The target is a Holliday junction resolvase, an enzyme that cuts four-way DNA junctions, and the binder is a nanobody.

Target sequence: MAMRGYYGEKRRINEMRKAGWIGFRLTGTVGDLSYGADVVFLRRNPFNGEIEVRIEQIKFTSKDVYYFDKRARSEWKRLRKLSEKLKIPCYFVVYFKNKGKVVLKVNGEPPKSVRL

Starting nanobody sequence: QVQLVESGGGLVQAGGSLRLSCAASGRTISFFAMGWFRQAQGKEREFVATIEGSGGKAYYTNSVKGRFTISRDDATNTVYLQMNSLKPEDTAIYYCAADDPGGDSATPYEKAYSYWGQGTQVTVSS

In silico complex, binder last:
Amino acid sequence: MAMRGYYGEKRRINEMRKAGWIGFRLTGTVGDLSYGADVVFLRRNPFNGEIEVRIEQIKFTSKDVYYFDKRARSEWKRLRKLSEKLKIPCYFVVYFKNKGKVVLKVNGEPPKSVRL
Amino acid sequence: QVQLVESGGGLVQAGGSLRLSCAASGRTISFFAMGWFRQAQGKEREFVATIEGSGGKAYYTNSVKGRFTISRDDATNTVYLQMNSLKPEDTAIYYCAADDPGGDSATPYEKAYSYWGQGTQVTVSS
Repeated sequence: MAMRGYYGEKRRINEMRKAGWIGFRLTGTVGDLSYGADVVFLRRNPFNGEIEVRIEQIKFTSKDVYYFDKRARSEWKRLRKLSEKLKIPCYFVVYFKNKGKVVLKVNGEPPKSVRL
Repeated sequence: QVQLVESGGGLVQAGGSLRLSCAASGRTISFFAMGWFRQAQGKEREFVATIEGSGGKAYYTNSVKGRFTISRDDATNTVYLQMNSLKPEDTAIYYCAADDPGGDSATPYEKAYSYWGQGTQVTVSS
């Protein structure tokens, strides 16, 4: 659902703000369409003062398992390429409705599926 | 749900050492940022140390740098705080905390940590 994507990204941005991150939604932009990126997070590292960047693709499922279908695998590969090119850590964040989430650092090949 | 239980506190002479343990259950914490906070009587709880999940970088408040070491053992789902060269001002209740929403994002901010232990008392006598 379109509302699900928006609420998921807003939820993630609010959570990350507690750790000092400022999130910018990329959904519907060239960044989303070209690179599989939903949110760019920036912060000044609170320990050393350096600027940090991380990029996330955010998924929601009502099931107990999230399967990486053709679309998700394509998003993973595009985000991996971006991460390698820019040396910026990139992640898939999968929310399991009313249960929790899994945060996956993007490197190598995507898993077939993930669960809590 | 993650449950955190601290242990290893006690009474120690100034200059001495203690090792605190934080055993986690409910979920594997390998991807969580983990932290130690402390609260002295009559004061606000303050950040002591944090360790990232991925990459394992550790960060410390200035007053404990060089004396305290945070570490993690993912095989036993446990986080440690090795405290050396203890001083009377280190006297406090020490709390273990876990940052589920951020995953591997280390932070000194209490509100980012979703799970908290009950605390273990450390008392350093002069």

The site spans a helical stretch of the target from Arg12 to Ala19, the nearby Trp21, a loop carrying Pro46 and Phe47, and strand residues including Arg43, Arg54, Tyr91 and Lys101. The starting nanobody meets it mainly through CDR3. Numbering runs sequentially along each chain and follows no antibody scheme. All structures and binding effects here are computed, and only experiments could confirm them.

## Variant 1: D99S

Asp99, in the binder's CDR3, has no stable contact with the target. With serine in its place, predicted affinity is essentially unchanged. Ser99 makes no stable contact either, and the starting design remains the running best.

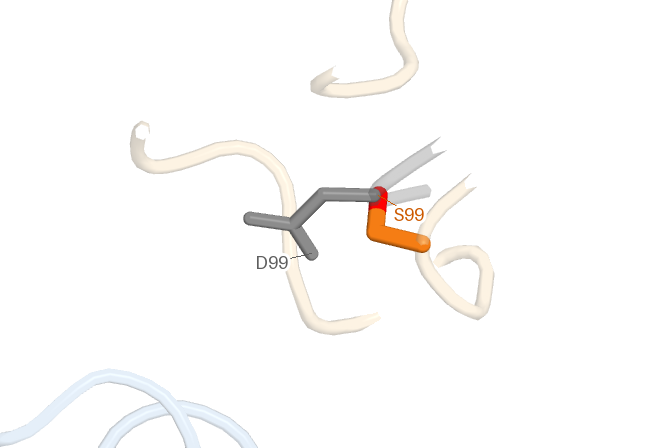
Close-up of D99S, where no target residue is near enough to draw; close-ups show the old side chain in gray, the new one in orange and target residues in blue. Here and below, any dashes link polar atoms that lie close in one sampled model; the description keeps to bonds found in a majority of the models.

## Variant 2: G56D

Gly56 of CDR2 also lacks a lasting target contact. Aspartate here leaves predicted affinity about level, and the mutation is not kept. Asp56 does not engage the target. Elsewhere, binder Asp104 gains contacts with target Arg12 and Val103, while binder Arg27 and Pro101 lose hydrogen bonds, changes that may offset each other.

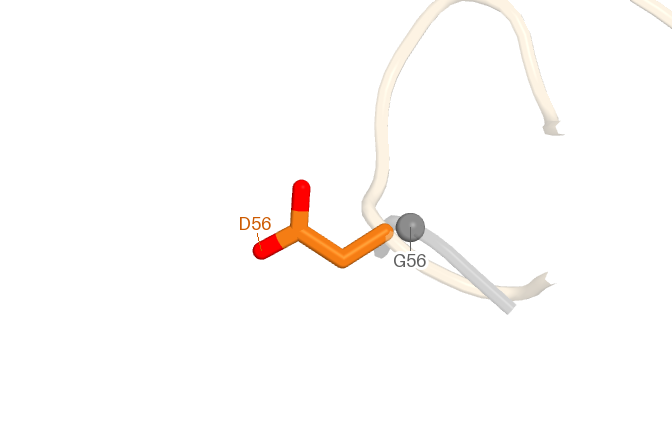
Close-up of G56D, with no target residue near enough to draw.

## Variant 3: G102Y

Gly102 of CDR3 only grazes target Arg12, Met16 and Arg54. Predicted affinity falls when it becomes tyrosine. The ring rests against target Lys101, but the hydrogen bonds from binder Arg27 to the Lys101 backbone and from the binder Pro101 backbone to target Arg12 disappear. The loop may need glycine's small size or flexibility here.

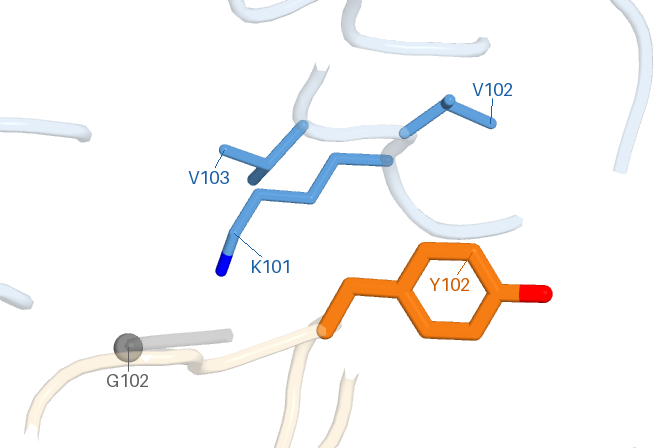
G102Y beside target Lys101, Val102 and Val103, with the old binder superimposed on the new pose.

## Variant 4: R27W and Y59R

Arg27 of CDR1 hydrogen-bonds to the backbone of target Lys101, and Tyr59 of CDR2 lies against target Phe47. Replacing them with tryptophan and arginine makes predicted affinity fall sharply. The complex cannot be modelled reliably, so new contacts are unknown. Losing the aromatic partner of Phe47 is a plausible cause, but the mutations cannot be separated.

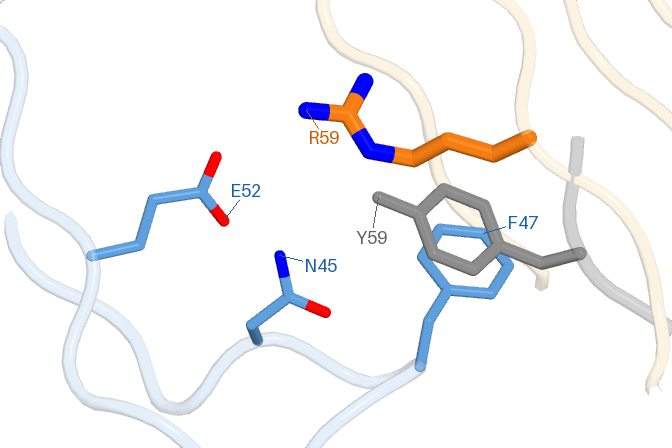
Y59R with target Asn45, Phe47 and Glu52.

## Variant 5: P101L

Pro101 of CDR3 sits against target Glu15 and hydrogen-bonds through its backbone to target Arg12. Leucine brings a large rise in predicted affinity, and this variant becomes the running best. Leu101 keeps both interactions and also reaches target Met16. The longer hydrophobic side chain probably covers the helix more fully, outweighing the loss of the salt bridge between binder Asp104 and target Arg54.

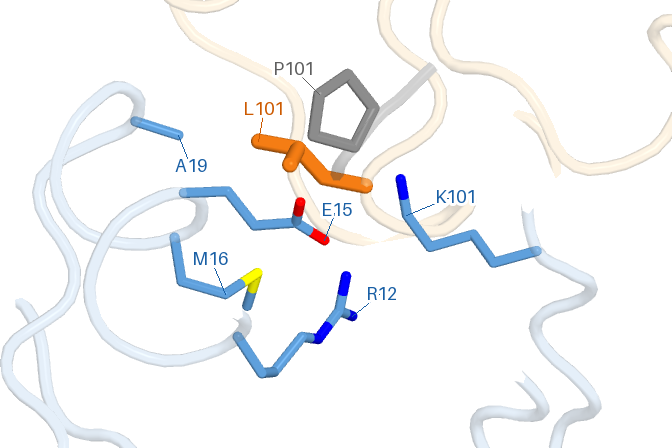
P101L with target Arg12, Glu15, Met16, Ala19 and Lys101.

## Variant 6: S105I

In the running best, Ser105 of CDR3 lies just within reach of target Ala19, Trp21, Arg43 and Arg54. Predicted affinity holds steady with isoleucine, which is not adopted. Ile105 contacts target Met16 and Arg54, and the Asp104 salt bridge returns, but binder Leu101 loses Met16. This looks more like an exchange of contacts than an addition.

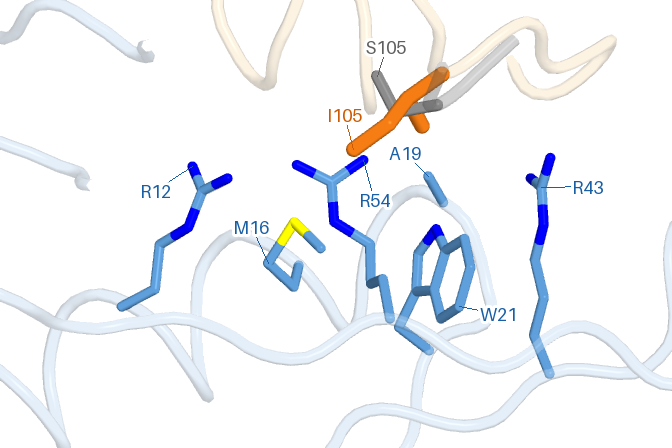
S105I among target Arg12, Met16, Ala19, Trp21, Arg43 and Arg54.

## Variant 7: D100S

Asp100 of CDR3 forms a salt bridge with target Lys101. On mutation to serine, predicted affinity falls. Ser100 offers that lysine only a backbone hydrogen bond, suggesting that the negative charge itself is useful.

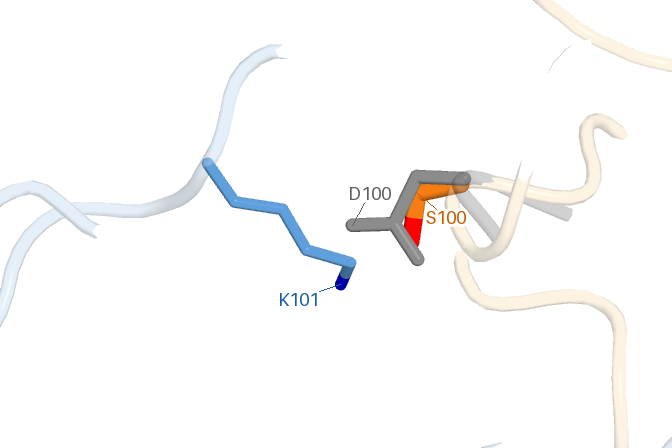
D100S with target Lys101.

## Variant 8: A112D

Ala112 of CDR3 rests on the target helix at Lys18 and Ala19. Aspartate causes a steep fall in predicted affinity. Asp112 hardly reaches Lys18, and the pose shifts. The binder's Asp100 salt bridge is lost, as are the contacts of Leu101 with target Met16 and Tyr109 with target Ala19, and binder Glu52 comes near the like-charged target Glu52. Despite the nearby lysine, this spot probably suits a small nonpolar group better than a carboxylate that needs water.

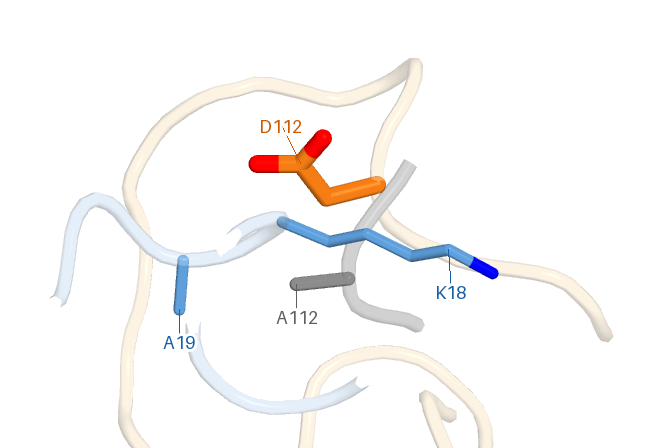
A112D with target Lys18 and Ala19.

## Variant 9: R27Y and S105R

Binder Arg27 now only brushes target Lys101 and Leu116, while Ser105 remains loosely placed near target Trp21 and Arg54. With tyrosine and arginine at these positions, predicted affinity falls. Tyr27 finds no stable contact, whereas Arg105 lies along Trp21 and forms a salt bridge with target Glu52. Placing a positive charge near target Arg43 and Arg54 may be costly, although either mutation could be responsible.

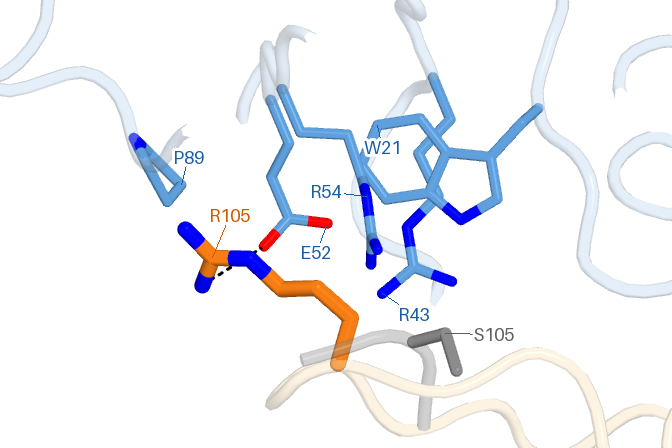
S105R with target Trp21, Arg43, Glu52, Arg54 and Pro89.

## Variant 10: P108S

Pro108 of CDR3 nestles against target Pro46 and Phe47. Predicted affinity falls markedly with serine. Ser108 retains Phe47 but loses Pro46, and a new hydrogen bond from binder Ser105 to target Arg54 does not compensate. Proline probably supplies both a fitting nonpolar surface and a rigid backbone.

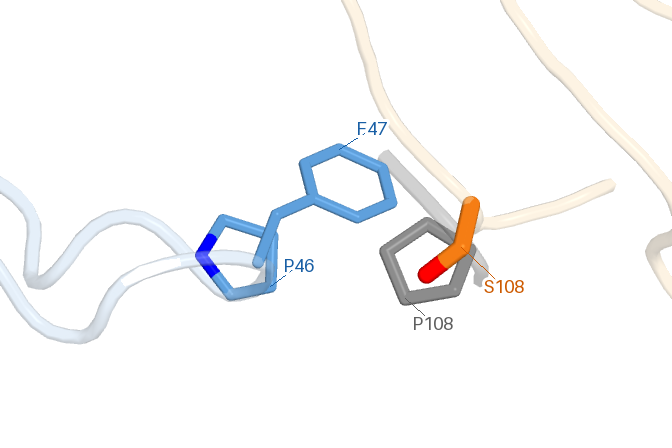
P108S with target Pro46 and Phe47.

## Variant 11: S105Q

Binder Ser105, with its marginal contacts around target Trp21 and Arg54, becomes glutamine. There is no appreciable change in predicted affinity, and the running best stands. Gln105 touches Trp21 and hydrogen-bonds to Arg54, but such a bond may do little more than replace one made with water.

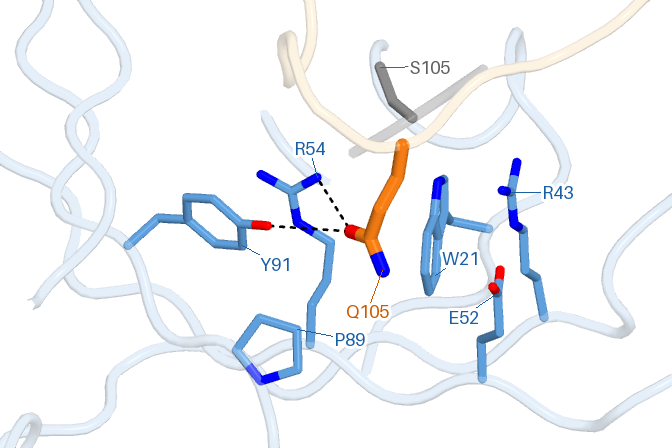
S105Q with target Trp21, Arg43, Glu52, Arg54, Pro89 and Tyr91.

## Variant 12: S105D

The same lightly engaged serine becomes aspartate. Predicted affinity stays about the same, so the mutation is set aside. Asp105 meets target Trp21 but forms no salt bridge with target Arg43 or Arg54. The position appears to tolerate varied chemistry without readily rewarding it.

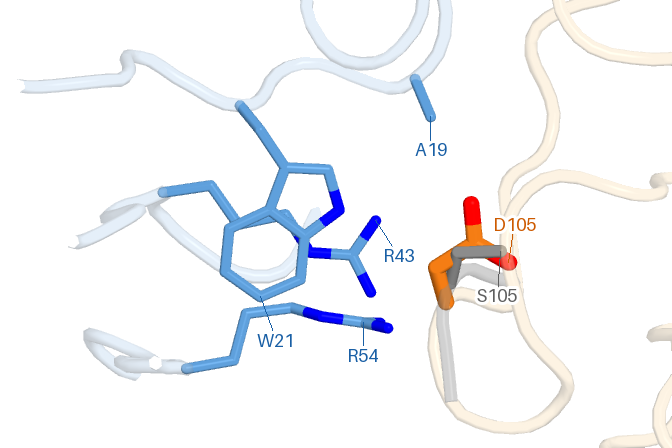
S105D with target Ala19, Trp21, Arg43 and Arg54.

## Variant 13: S105I and A106L

Isoleucine at the loosely engaged Ser105 is paired with leucine at Ala106, a CDR3 residue whose backbone hydrogen-bonds to target Arg43. Predicted affinity rises, and both mutations join P101L in the running best. Ile105 again takes over target Met16 from binder Leu101 and contacts target Arg54, and the Asp104 salt bridge returns. Since S105I alone was neutral, the gain points to Leu106, by itself or in partnership with Ile105. Leu106 shows only the same backbone bond, so its contacts do not explain the benefit.

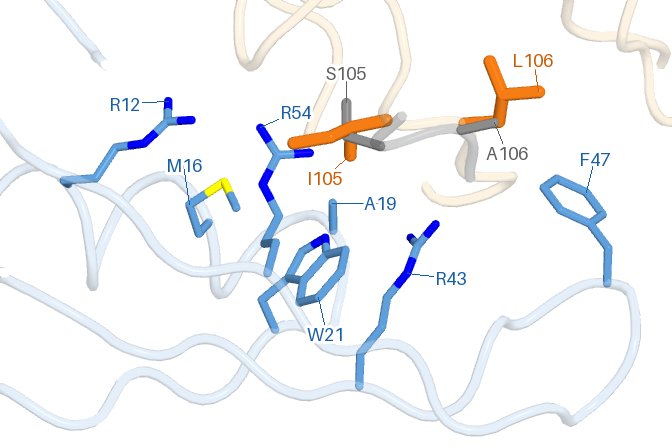
S105I and A106L with target Arg12, Met16, Ala19, Trp21, Arg43, Phe47 and Arg54.

## Variant 14: D104S and T107R

In CDR3, Asp104 forms a salt bridge with target Arg54 and both lies against and hydrogen-bonds to target Tyr91, while Thr107 touches target Ala19. Substituting serine and arginine produces a large fall in predicted affinity. No dependable model of the complex emerges. Removing the acid, crowding the helix with a long positive side chain, or both could account for this.

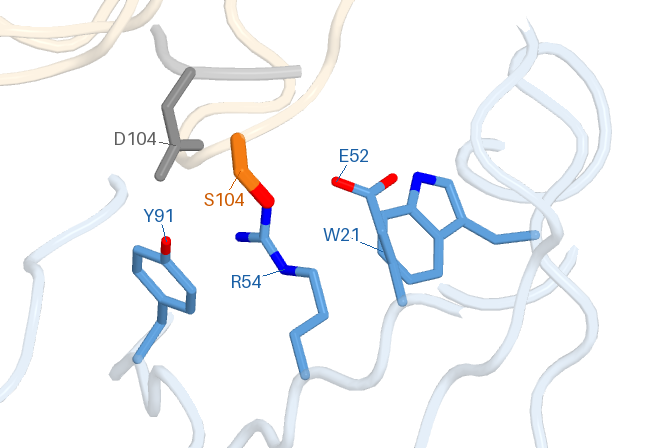
D104S with target Trp21, Glu52, Arg54 and Tyr91.

## Variant 15: P108I

Binder Pro108, still against target Pro46 and Phe47, becomes isoleucine. Predicted affinity falls. Ile108 keeps only Phe47, and binder Tyr109 also loses Pro46, although Ile105 and Leu106 pick up target Trp21 and Phe47, respectively. With both serine and isoleucine faring worse, proline's ring shape seems to matter beyond its hydrophobicity.

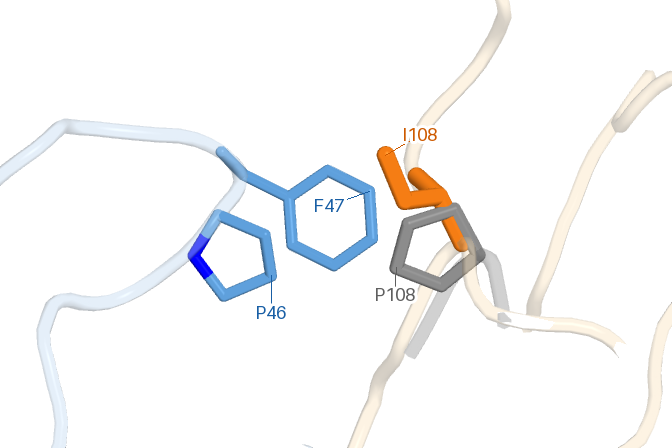
P108I with target Pro46 and Phe47.

## Variant 16: R27S

In the current running best, binder Arg27 hydrogen-bonds to the backbone of target Lys101. Shortening it to serine barely moves predicted affinity, and arginine is retained. Ser27 has no stable target contact, which implies that this hydrogen bond contributes little.

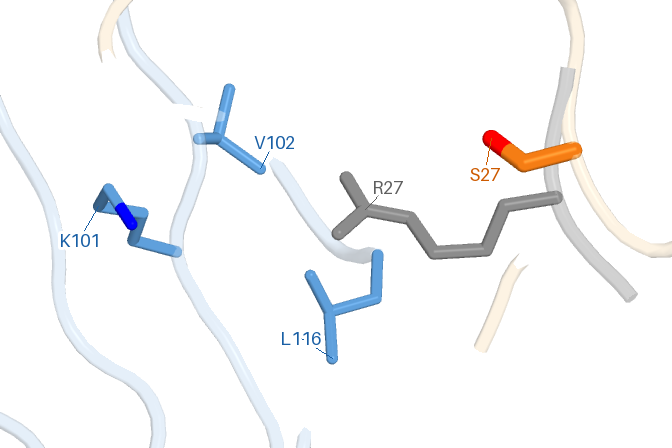
R27S with target Lys101, Val102 and Leu116.

## Variant 17: L106W

Binder Leu106 holds the backbone hydrogen bond to target Arg43. With tryptophan, predicted affinity falls substantially. Trp106 keeps that bond and adds contacts with target Asn45 and Phe47, but binder Lys111 loses target Lys18. A space that accepts leucine may be too small for an indole ring, forcing CDR3 to sit less well.

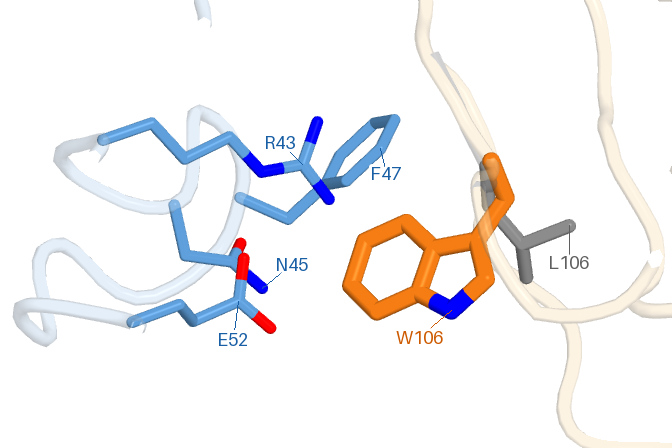
L106W with target Arg43, Asn45, Phe47 and Glu52.

## Variant 18: D99S

Binder Asp99, still without a stable target contact, is changed to serine in the design carrying P101L, S105I and A106L. This time predicted affinity rises, and the variant becomes the running best. Ser99 does not engage the target, but binder Tyr59 gains a hydrogen bond to target Asn48 and Ile105 reaches target Trp21, while Asp100 loses its backbone bond to target Lys101. The effect is presumably indirect, perhaps through the shape of CDR3, and its absence in variant 1 suggests that it depends on the other mutations.

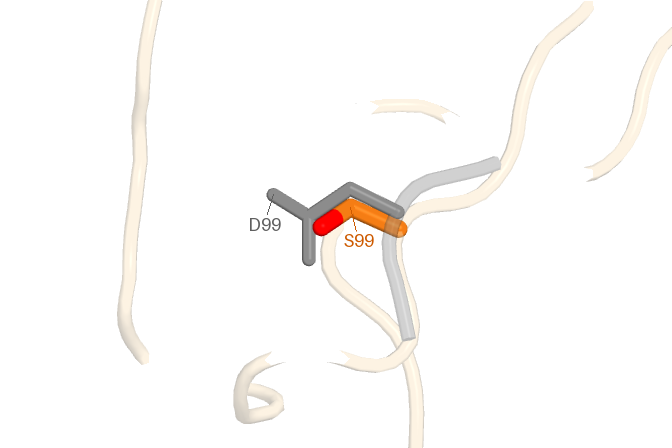
Close-up of D99S, with no target residue near enough to draw.

## The final design and the target's preferences

The best design overall carries D99S, P101L, S105I and A106L, all in CDR3. Its interface is modelled with confidence, and its predicted affinity is far above that of the starting nanobody.

Final nanobody sequence: QVQLVESGGGLVQAGGSLRLSCAASGRTISFFAMGWFRQAQGKEREFVATIEGSGGKAYYTNSVKGRFTISRDDATNTVYLQMNSLKPEDTAIYYCAASDLGGDILTPYEKAYSYWGQGTQVTVSS

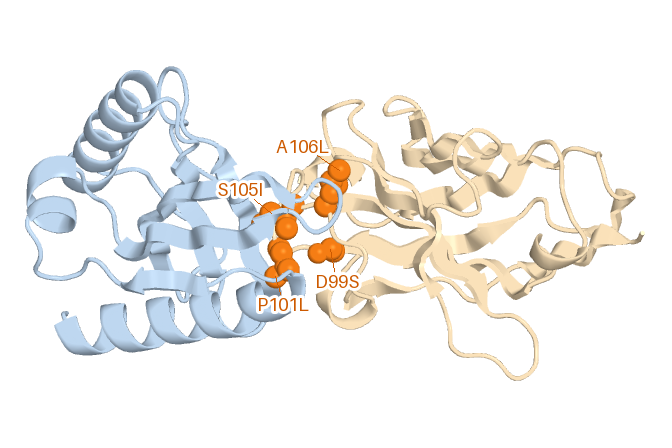
The whole final complex, with the target in pale blue, the binder in pale orange and side chains that differ from the start as orange spheres.

The predictions favor a CDR3 that lays well-fitting nonpolar side chains across the target's helix and loop. That means leucine at binder position 101 by target Arg12 and Glu15, a small alanine at 112 on target Lys18 and Ala19, and proline at 108 against target Pro46 and Phe47. Position 106 favors leucine, tested alongside Ile105, which covers target Met16, Trp21 and Arg54. Position 105 on its own is permissive, and serine at 99 helps only in the mutated loop.

Acidic residues are favored where they pair directly with the target's basic ones, most clearly binder Asp100 with target Lys101. Binder Asp104, at target Arg54 and Tyr91, and binder Tyr59, at target Phe47, also appear worth keeping, though each was changed only together with another residue. The hydrogen bond from binder Arg27 appears dispensable.

The predictions argue against large aromatic side chains at binder positions 102 and 106, an acid at 112, and replacing Pro108 or Asp100. Extra contacts alone are a poor guide, since several variants gain them while predicted affinity stays level or falls.